Designing a nanobody against Cmr5

The target is the CRISPR type III-B/RAMP module-associated protein Cmr5 from Ligilactobacillus agilis.

Target sequence: MEIKHSGHKETFQKSEIFYETCQRLDVNVIALVKLQTAIQASNNARDVKTFRKILQETMLGVLYLTKFRDALLDELKQANNGAYRCLAQSLHDRPKELYSTLNEFKSWIDKLTASQN

Starting nanobody, numbered sequentially along the chain: QVQLVESGGGMVQPGGSLRLSCAASGFTVNDNIMSWVRRAPGKGPEWVSTILPYDYGTNYADSVKGRFTISRDNAKNTLYLQMNSLKPEDTALYYCAAFIKEDGRLHWGQGTQVTVSS

The two are predicted to dock like this:
């Protein structure tokens, strides 16, 4: 990920926070994959509960990321150079990608547990 | 139609190396969460490694960290697992798994056998 260059002290710091938040959320996504593997094999109720807990925490984390992204984008929209526009598009796309992935995990676990009713 | 075809397994002595391949069709490997999972005789599935879309990150089970490397080749739409310093406990059937965002399902290949013995 390329961080801003000119006039960029505050933008660089905020971009670092955004990236670090994405990394923490990605750790949770991998944890969901690991739990999904175990649940597919055994359908263990404790694993399902843990999966839902991590899923909920990660979805809340994406809400935080989205609010942080919006604040950062407000600062960037006064900038008129190509680097800021490219960075702004990446900032917009990342929370959307995470949210879409988490919704697919939610759909999967909801469908799996609905068959128990 | 989603297909995952693993290859590259075989017999190898302890300390040896193998590279597993997973040829994918019906979806783009780079856009989806890809994993390796293994099943040793008499045991349930064990997660080995995951690679996230667009090189957002990778992670490994503690038992293989430092010895195994997950990667992909987007031009060939293929996932890889480089396995070095192999141990008898790595003996298992290795599966490529994909969680495909459009259908919300976890897809598996048929697996490729890895046997590590003297």
């Amino acid at each position: 990920m390329e961080i801003k260059h000119s006039g960029h002290k505050e933008t660089f710091q905020k971009s670092e926070i955004f990236y670090e938040t994405c990394q923490r959320l990605d750790v949770n996504v991998i944890a969901l994959v690991k739990l999904q593997t175990a649940i597919q094999a055994s359908n263990n109720a404790r694993d399902v509960k843990t999966f839902r807990k991590i899923l909920q925490e990660t979805m809340l984390g994406v809400l935080y990321l989205t609010k942080f992204r919006d604040a950062l984008l407000d600062e960037l929209k006064q900038a008129n150079n190509g680097a800021y526009r490219c960075l702004a598009q990446s900032l917009h796309d990342r929370p959307k990608e995470l949210y879409s992935t988490l919704n697919e995990f939610k759909s999967w676990i909801d469908k799996l547990t609905a068959s128990q009713n | 139609q989603v297909q995952l075809v693993e290859s590259g397994g075989g017999m190898v002595q302890p300390g040896g190396s193998l590279r597993l391949s997973c040829a994918a069709s019906g979806f783009t490997v780079n856009d989806n969460i890809m994993s390796w999972v293994r099943r040793a005789p008499g045991k349930g599935p064990e997660w080995v490694s995951t690679i996230l879309p667009y090189d957002y990150g990778t992670n490994y089970a503690d038992s293989v960290k430092g010895r195994f490397t997950i990667s992909r080749d987007n031009a060939k739409n293929t996932l890889y697992l480089q396995m070095n310093s192999l141990k008898p406990e790595d003996t298992a059937l290795y599966y490529c798994a994909a969680f495909i965002k459009e259908d919300g399902r976890l897809h598996w290949g048929q697996g490729t056998q890895v046997t590590v013995s003297s």

Every structure and outcome here is computed rather than measured.

1. What happens when the starting nanobody takes Y56->I/K101->Y, in CDR2 and CDR3? It ranks far lower, so the start remains the incumbent. Binder Y56 lies against target R94 and hydrogen-bonds to target E97, while binder K101 rests on target E104. Isoleucine cannot make that bond, and tyrosine drops a positive charge beside an acid. The variant has no reliable placement, and neither edit can be blamed alone.

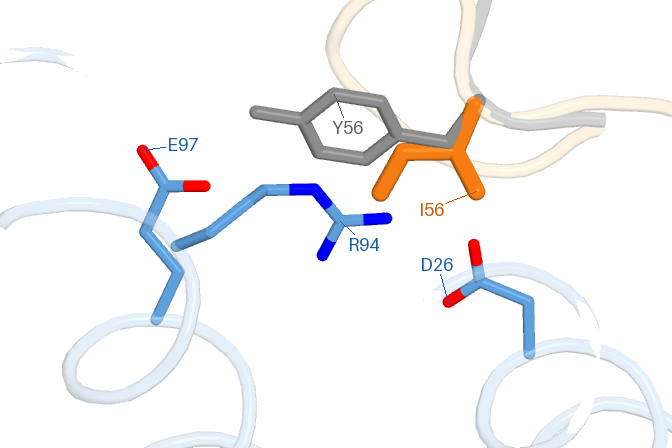
Y56->I laid onto the earlier pose, with the old side chain gray, the new one orange and target D26, R94 and E97 blue. Dashes in these pictures mark polar contacts in a single prediction; a bond that most other predictions lack is treated as absent in the text.

2. How does S35->N, in CDR1, fare? It ranks far below the incumbent. The serine only grazes target V33, and with asparagine the model cannot settle on a complex. There may be no room for a larger side chain, but so faint a contact does not explain the drop.

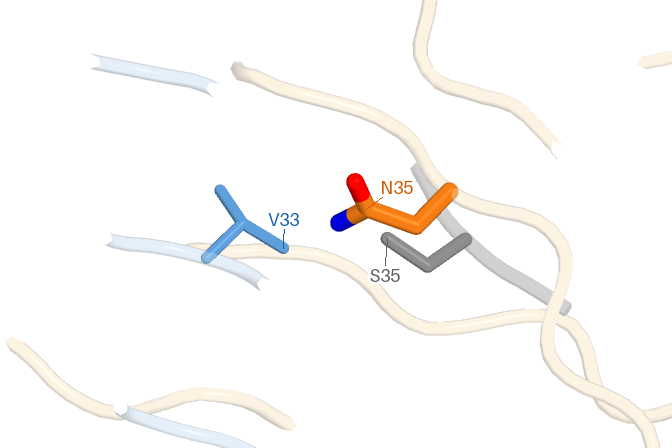
S35->N beside target V33.

3. What does Y56->Q do on its own? The design ranks far lower. Glutamine can form hydrogen bonds, but it lacks the broad ring that tyrosine lays against target R94, and it may not reach target E97 in the same way. This remains an inference, since no dependable pose emerges.

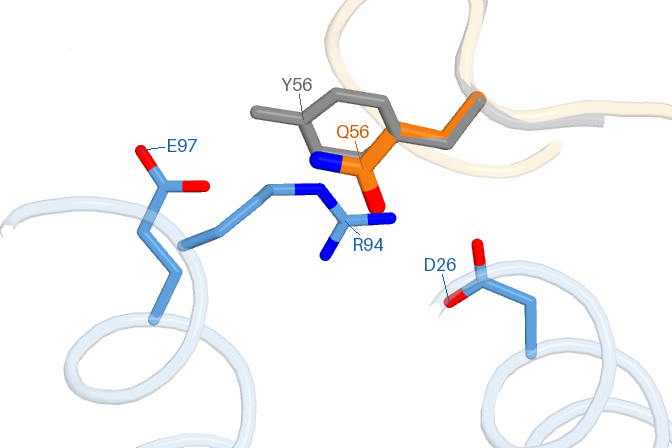
Y56->Q laid onto the earlier pose, near target D26, R94 and E97.

4. Where does Y54->K/F99->N, in CDR2 and CDR3, leave the design? It ranks far higher and becomes the incumbent. Binder Y54 hardly reaches target E97, whereas the positively charged lysine forms a salt bridge with it. At binder position 99, a ring lying against target Q36, E104 and F105 gives way to an amide that hydrogen-bonds to Q36. Both new side chains find a polar partner, but this round cannot divide the credit.

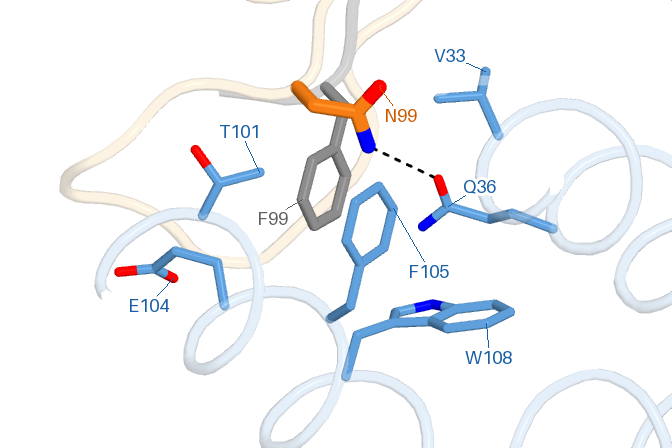
F99->N among target V33, Q36, E104, F105 and W108.

5. What comes of putting an acid into CDR2 with Y56->E? The variant ranks far lower. The tyrosine now lies against both target R94 and E97 and hydrogen-bonds to the latter. Glutamate keeps contact with R94 and forms a salt bridge to it, but also comes close to the acidic target D26 and E97. In this design, repulsion and the lost ring plausibly outweigh the new bridge.

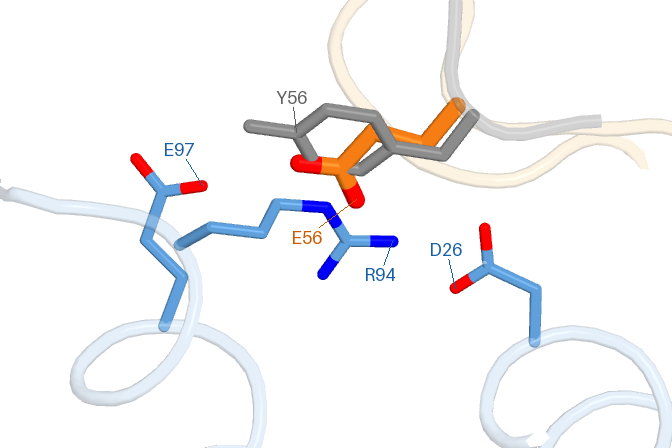
Y56->E beside target D26, R94 and E97.

6. How does the design take N99->D, in CDR3? It ranks far below the incumbent. Asparagine hydrogen-bonds to target Q36, while the aspartate variant cannot be placed with any certainty. The two side chains have nearly the same shape, so the likely causes are the lost hydrogen-bond donor or the added negative charge in the neighbourhood of target E104.

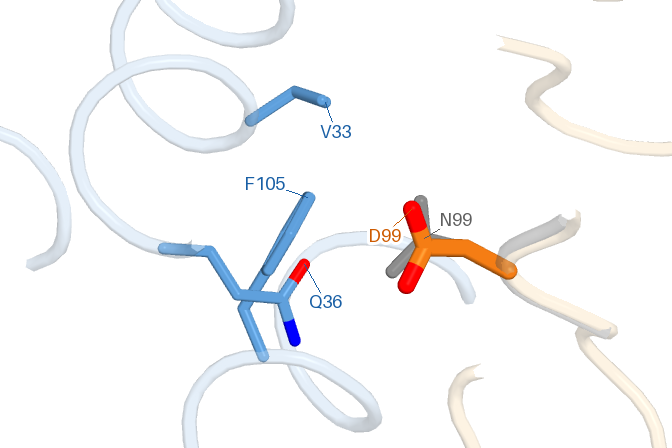
N99->D laid onto the earlier pose, near target V33, Q36 and F105.

7. What if Y56->F removes just a hydroxyl? The result ranks far lower. The ring still rests on target R94 and E97, but its hydrogen bond to E97 is gone. Elsewhere, binder K101 gains a salt bridge to E97 and binder E102 a backbone hydrogen bond to target E104, without making up the loss. The hydroxyl appears to matter in this incumbent.

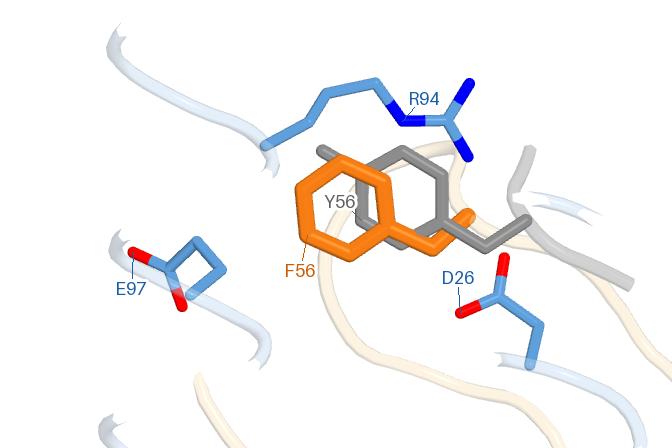
Y56->F with target D26, R94 and E97.

8. What follows from T58->K/N99->F, which edits CDR2 and restores the original ring in CDR3? The rank is about the same, and the incumbent stays. Binder position 58 only brushes target I30 either way. F99 trades the hydrogen bond to target Q36 for packing against Q36, E104, F105 and W108, and binder T50 gains contact with target V33. Packing seems able to replace the bond, which hints that binder K54 matters more in round 4, though the edit at 58 clouds the comparison.

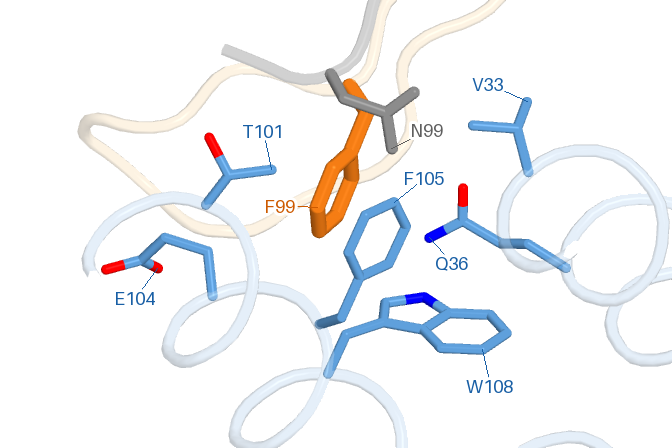
N99->F among target Q36, E104, F105 and W108.

9. What is the effect of L106->Q, in CDR3? The design ranks higher, and the edit joins the incumbent. Leucine simply leans on target Q36. Glutamine keeps that contact and adds a hydrogen bond to target T37 and a backbone hydrogen bond to target Q40. This stretch of helix is polar, so an amide probably suits it better than a hydrocarbon does.

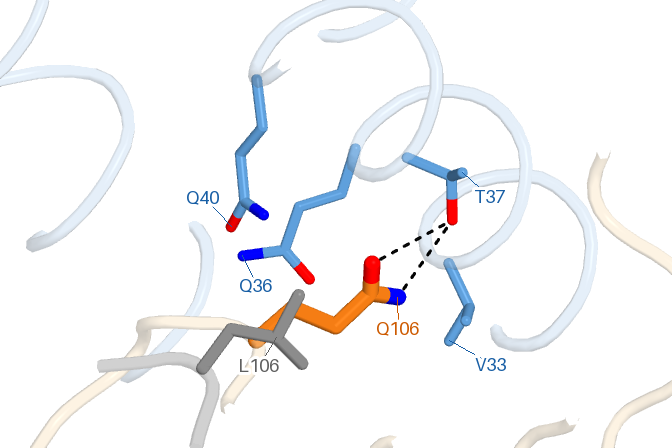
L106->Q beside target V33, Q36, T37 and Q40.

10. Where does the CDR3 pair K101->H/D103->F land? It ranks about level with the incumbent and is not kept. Both old residues only skim target E104. Histidine lies against that glutamate and hydrogen-bonds to it, while phenylalanine finds no lasting partner. Binder G104 loses its backbone hydrogen bond to the same glutamate, so one bond may simply replace another.

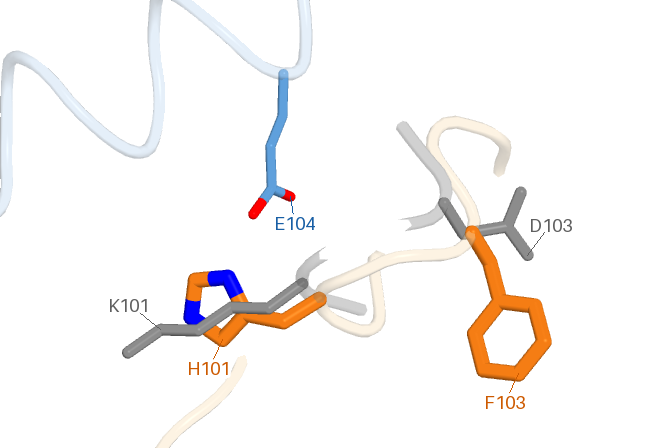
K101->H/D103->F near target E104.

11. How does Y56->E fare on the present incumbent? It ranks about the same and is set aside. Glutamate again exchanges the tyrosine's hydrogen bond for a salt bridge with target R94 and sits near the like charge of target E97, while binder K54 loses its bridge to E97. These contacts do not explain why the large drop of round 5 is absent. The backgrounds differ only at binder position 106, so Q106 may make the interface more forgiving.

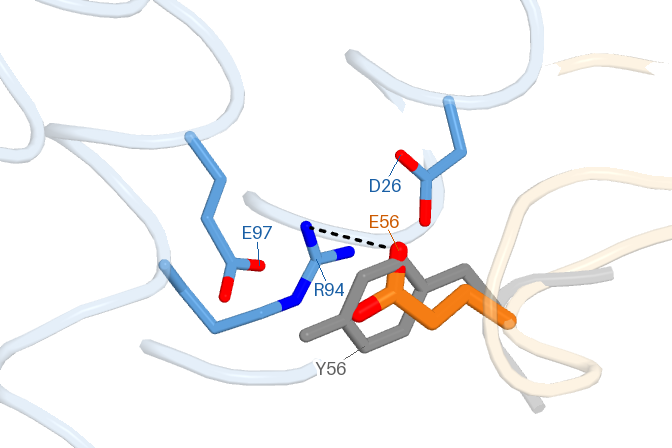
Y56->E near target D26, R94 and E97.

12. What does removing a CDR3 charge with D103->S do? The rank hardly moves, and the incumbent stands. Aspartate and serine alike make only glancing contact with target E104. Binder G104 loses its backbone hydrogen bonds to target Q36 and E104, and binder Q106 no longer leans on Q36, which suggests that those contacts are dispensable here.

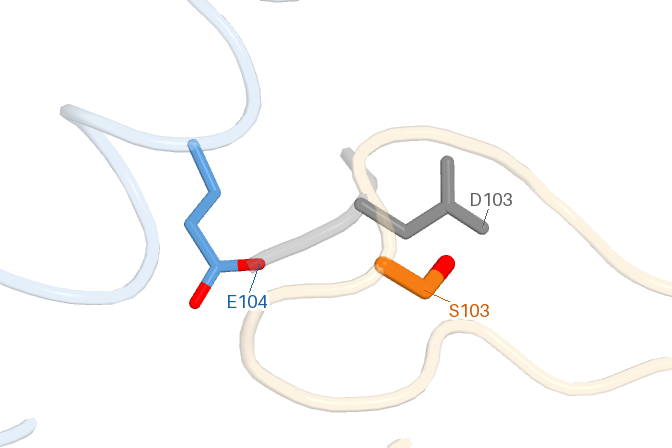
D103->S beside target E104.

13. What about L52->M/N99->Y, in CDR2 and CDR3? This pair ranks far lower, with no trustworthy model of the complex. In the incumbent, binder L52 sits against target D26 and I30, and binder N99 hydrogen-bonds to target Q36. Round 8 tolerates a ring at 99, so the trouble may be tyrosine's extra hydroxyl, the longer and more flexible methionine, or both.

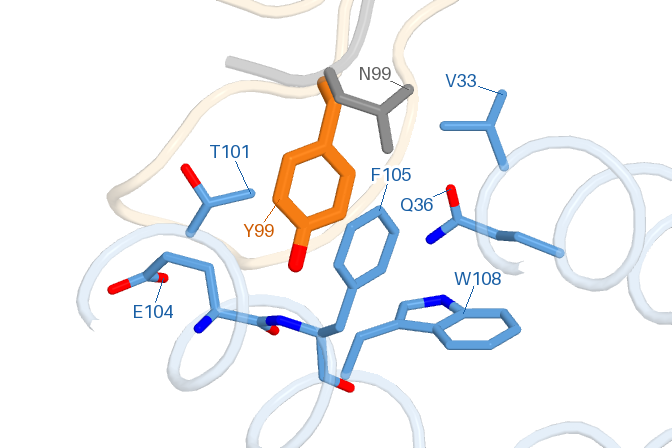
N99->Y among target Q36, E104, F105 and W108.

14. How does K101->N, in CDR3, compare with the incumbent? The two rank about equally, so lysine stays. Neither side chain does more than graze target E104, although binder G104 loses its backbone hydrogen bond to that residue. A positive charge at binder position 101 seems to contribute little.

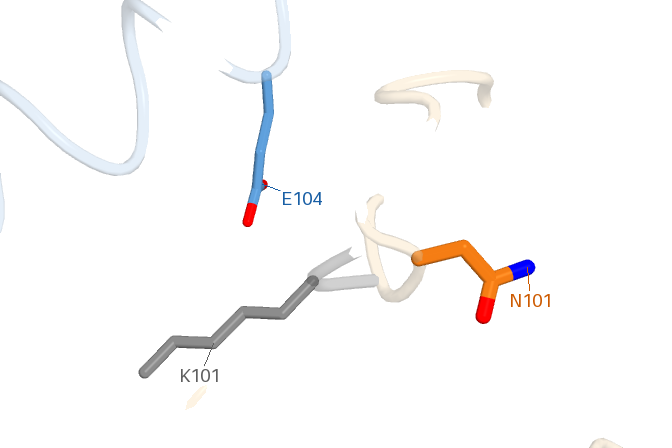
K101->N beside target E104.

15. What results from T58->N/G104->L, in CDR2 and CDR3? The rank is essentially unchanged, and neither edit is kept. Binder position 58 remains at the fringe of target I30. Binder G104 makes backbone hydrogen bonds to target Q36 and E104; leucine keeps the first and reaches target S107, W108 and K111. The added packing may only offset the lost bond and glycine's flexibility.

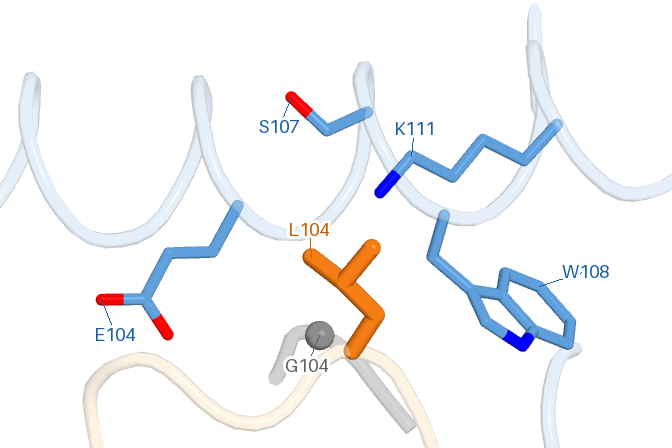
G104->L with target E104, S107, W108 and K111.

16. And G104->T by itself? It too ranks about level, leaving the incumbent in place. Threonine gives up the backbone hydrogen bonds to target Q36 and E104 and settles against target W108. The loop apparently has more than one comparable way of meeting this surface.

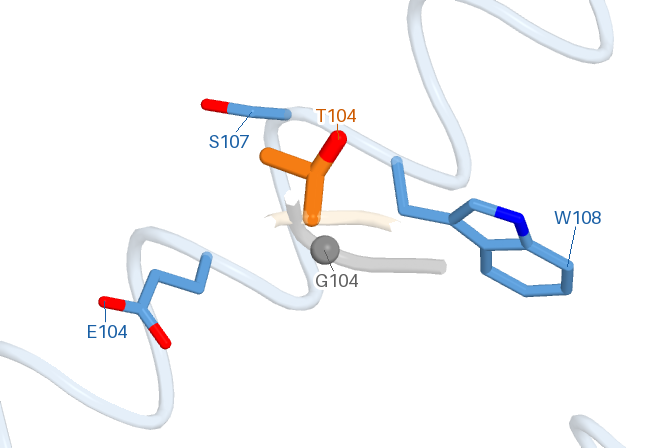
G104->T near target E104, S107 and W108.

17. Where does T50->V/G104->H, in CDR2 and CDR3, place the design? It ranks lower and is dropped. Valine touches target I30 as threonine does, but has no hydroxyl. Histidine makes backbone and side-chain hydrogen bonds to target E104 and meets target S107, while the bond to target Q36 disappears. Rounds 12 and 16 lose that bond without penalty, so the contacts do not explain the decline, and either edit could be responsible.

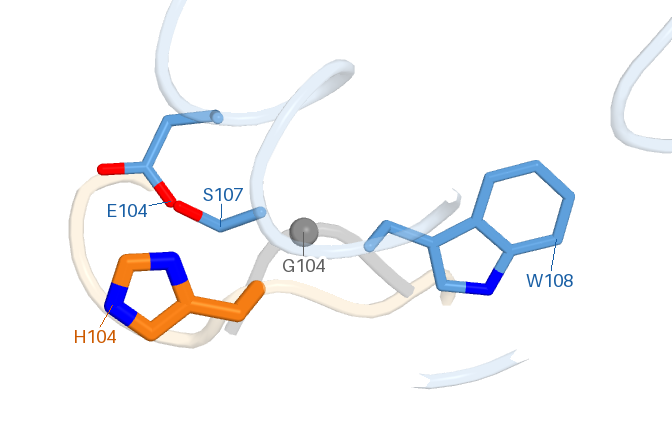
G104->H beside target E104, S107 and W108.

The best design overall carries Y54->K/F99->N/L106->Q, ranks far higher than the start and has a confidently predicted interface.

Final sequence: QVQLVESGGGMVQPGGSLRLSCAASGFTVNDNIMSWVRRAPGKGPEWVSTILPKDYGTNYADSVKGRFTISRDNAKNTLYLQMNSLKPEDTALYYCAANIKEDGRQHWGQGTQVTVSS

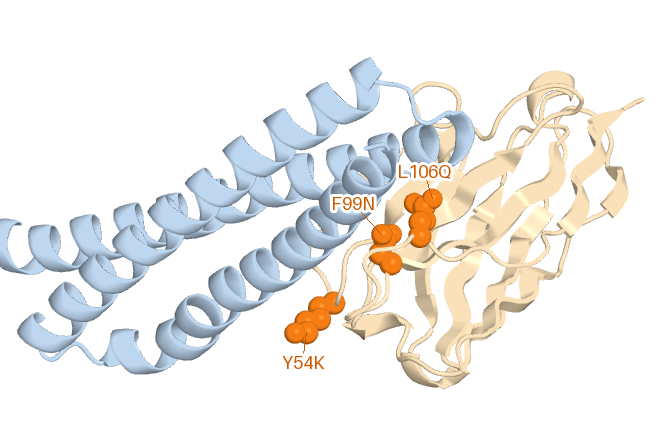
The final complex, with the target pale blue, the binder pale orange and the side chains that differ from the start as orange spheres.

So what does Cmr5 want from a binder? The predictions favor a largely nonpolar contact with its helices, accompanied by well-matched polar groups. Binder W47, T50, L52 and N59 gather around target I30, while binder I33, V37 and P45 cover target V33, T37 and A41, respectively. Most of these positions go unedited, so their role rests on the modelled structure alone.

In CDR2, the predictions favor lysine at 54 and tyrosine at 56, offering target E97 a positive charge and a hydroxyl. In CDR3, they favor glutamine at 106, facing target Q36, T37 and Q40, which is the only edit to raise the rank on its own. Binder position 99 accepts asparagine for a hydrogen bond or, apparently, phenylalanine for packing. Binder positions 58, 101, 103 and 104 tolerate several replacements, but extra contacts there bring no gain in predicted binding.

The predictions disfavor asparagine at binder position 35, aspartate at 99, and the pairs L52->M/N99->Y and T50->V/G104->H. They also favor leaving binder Y56 alone: every variant that replaces it ranks far lower, except glutamate once Q106 is present, and that only draws level.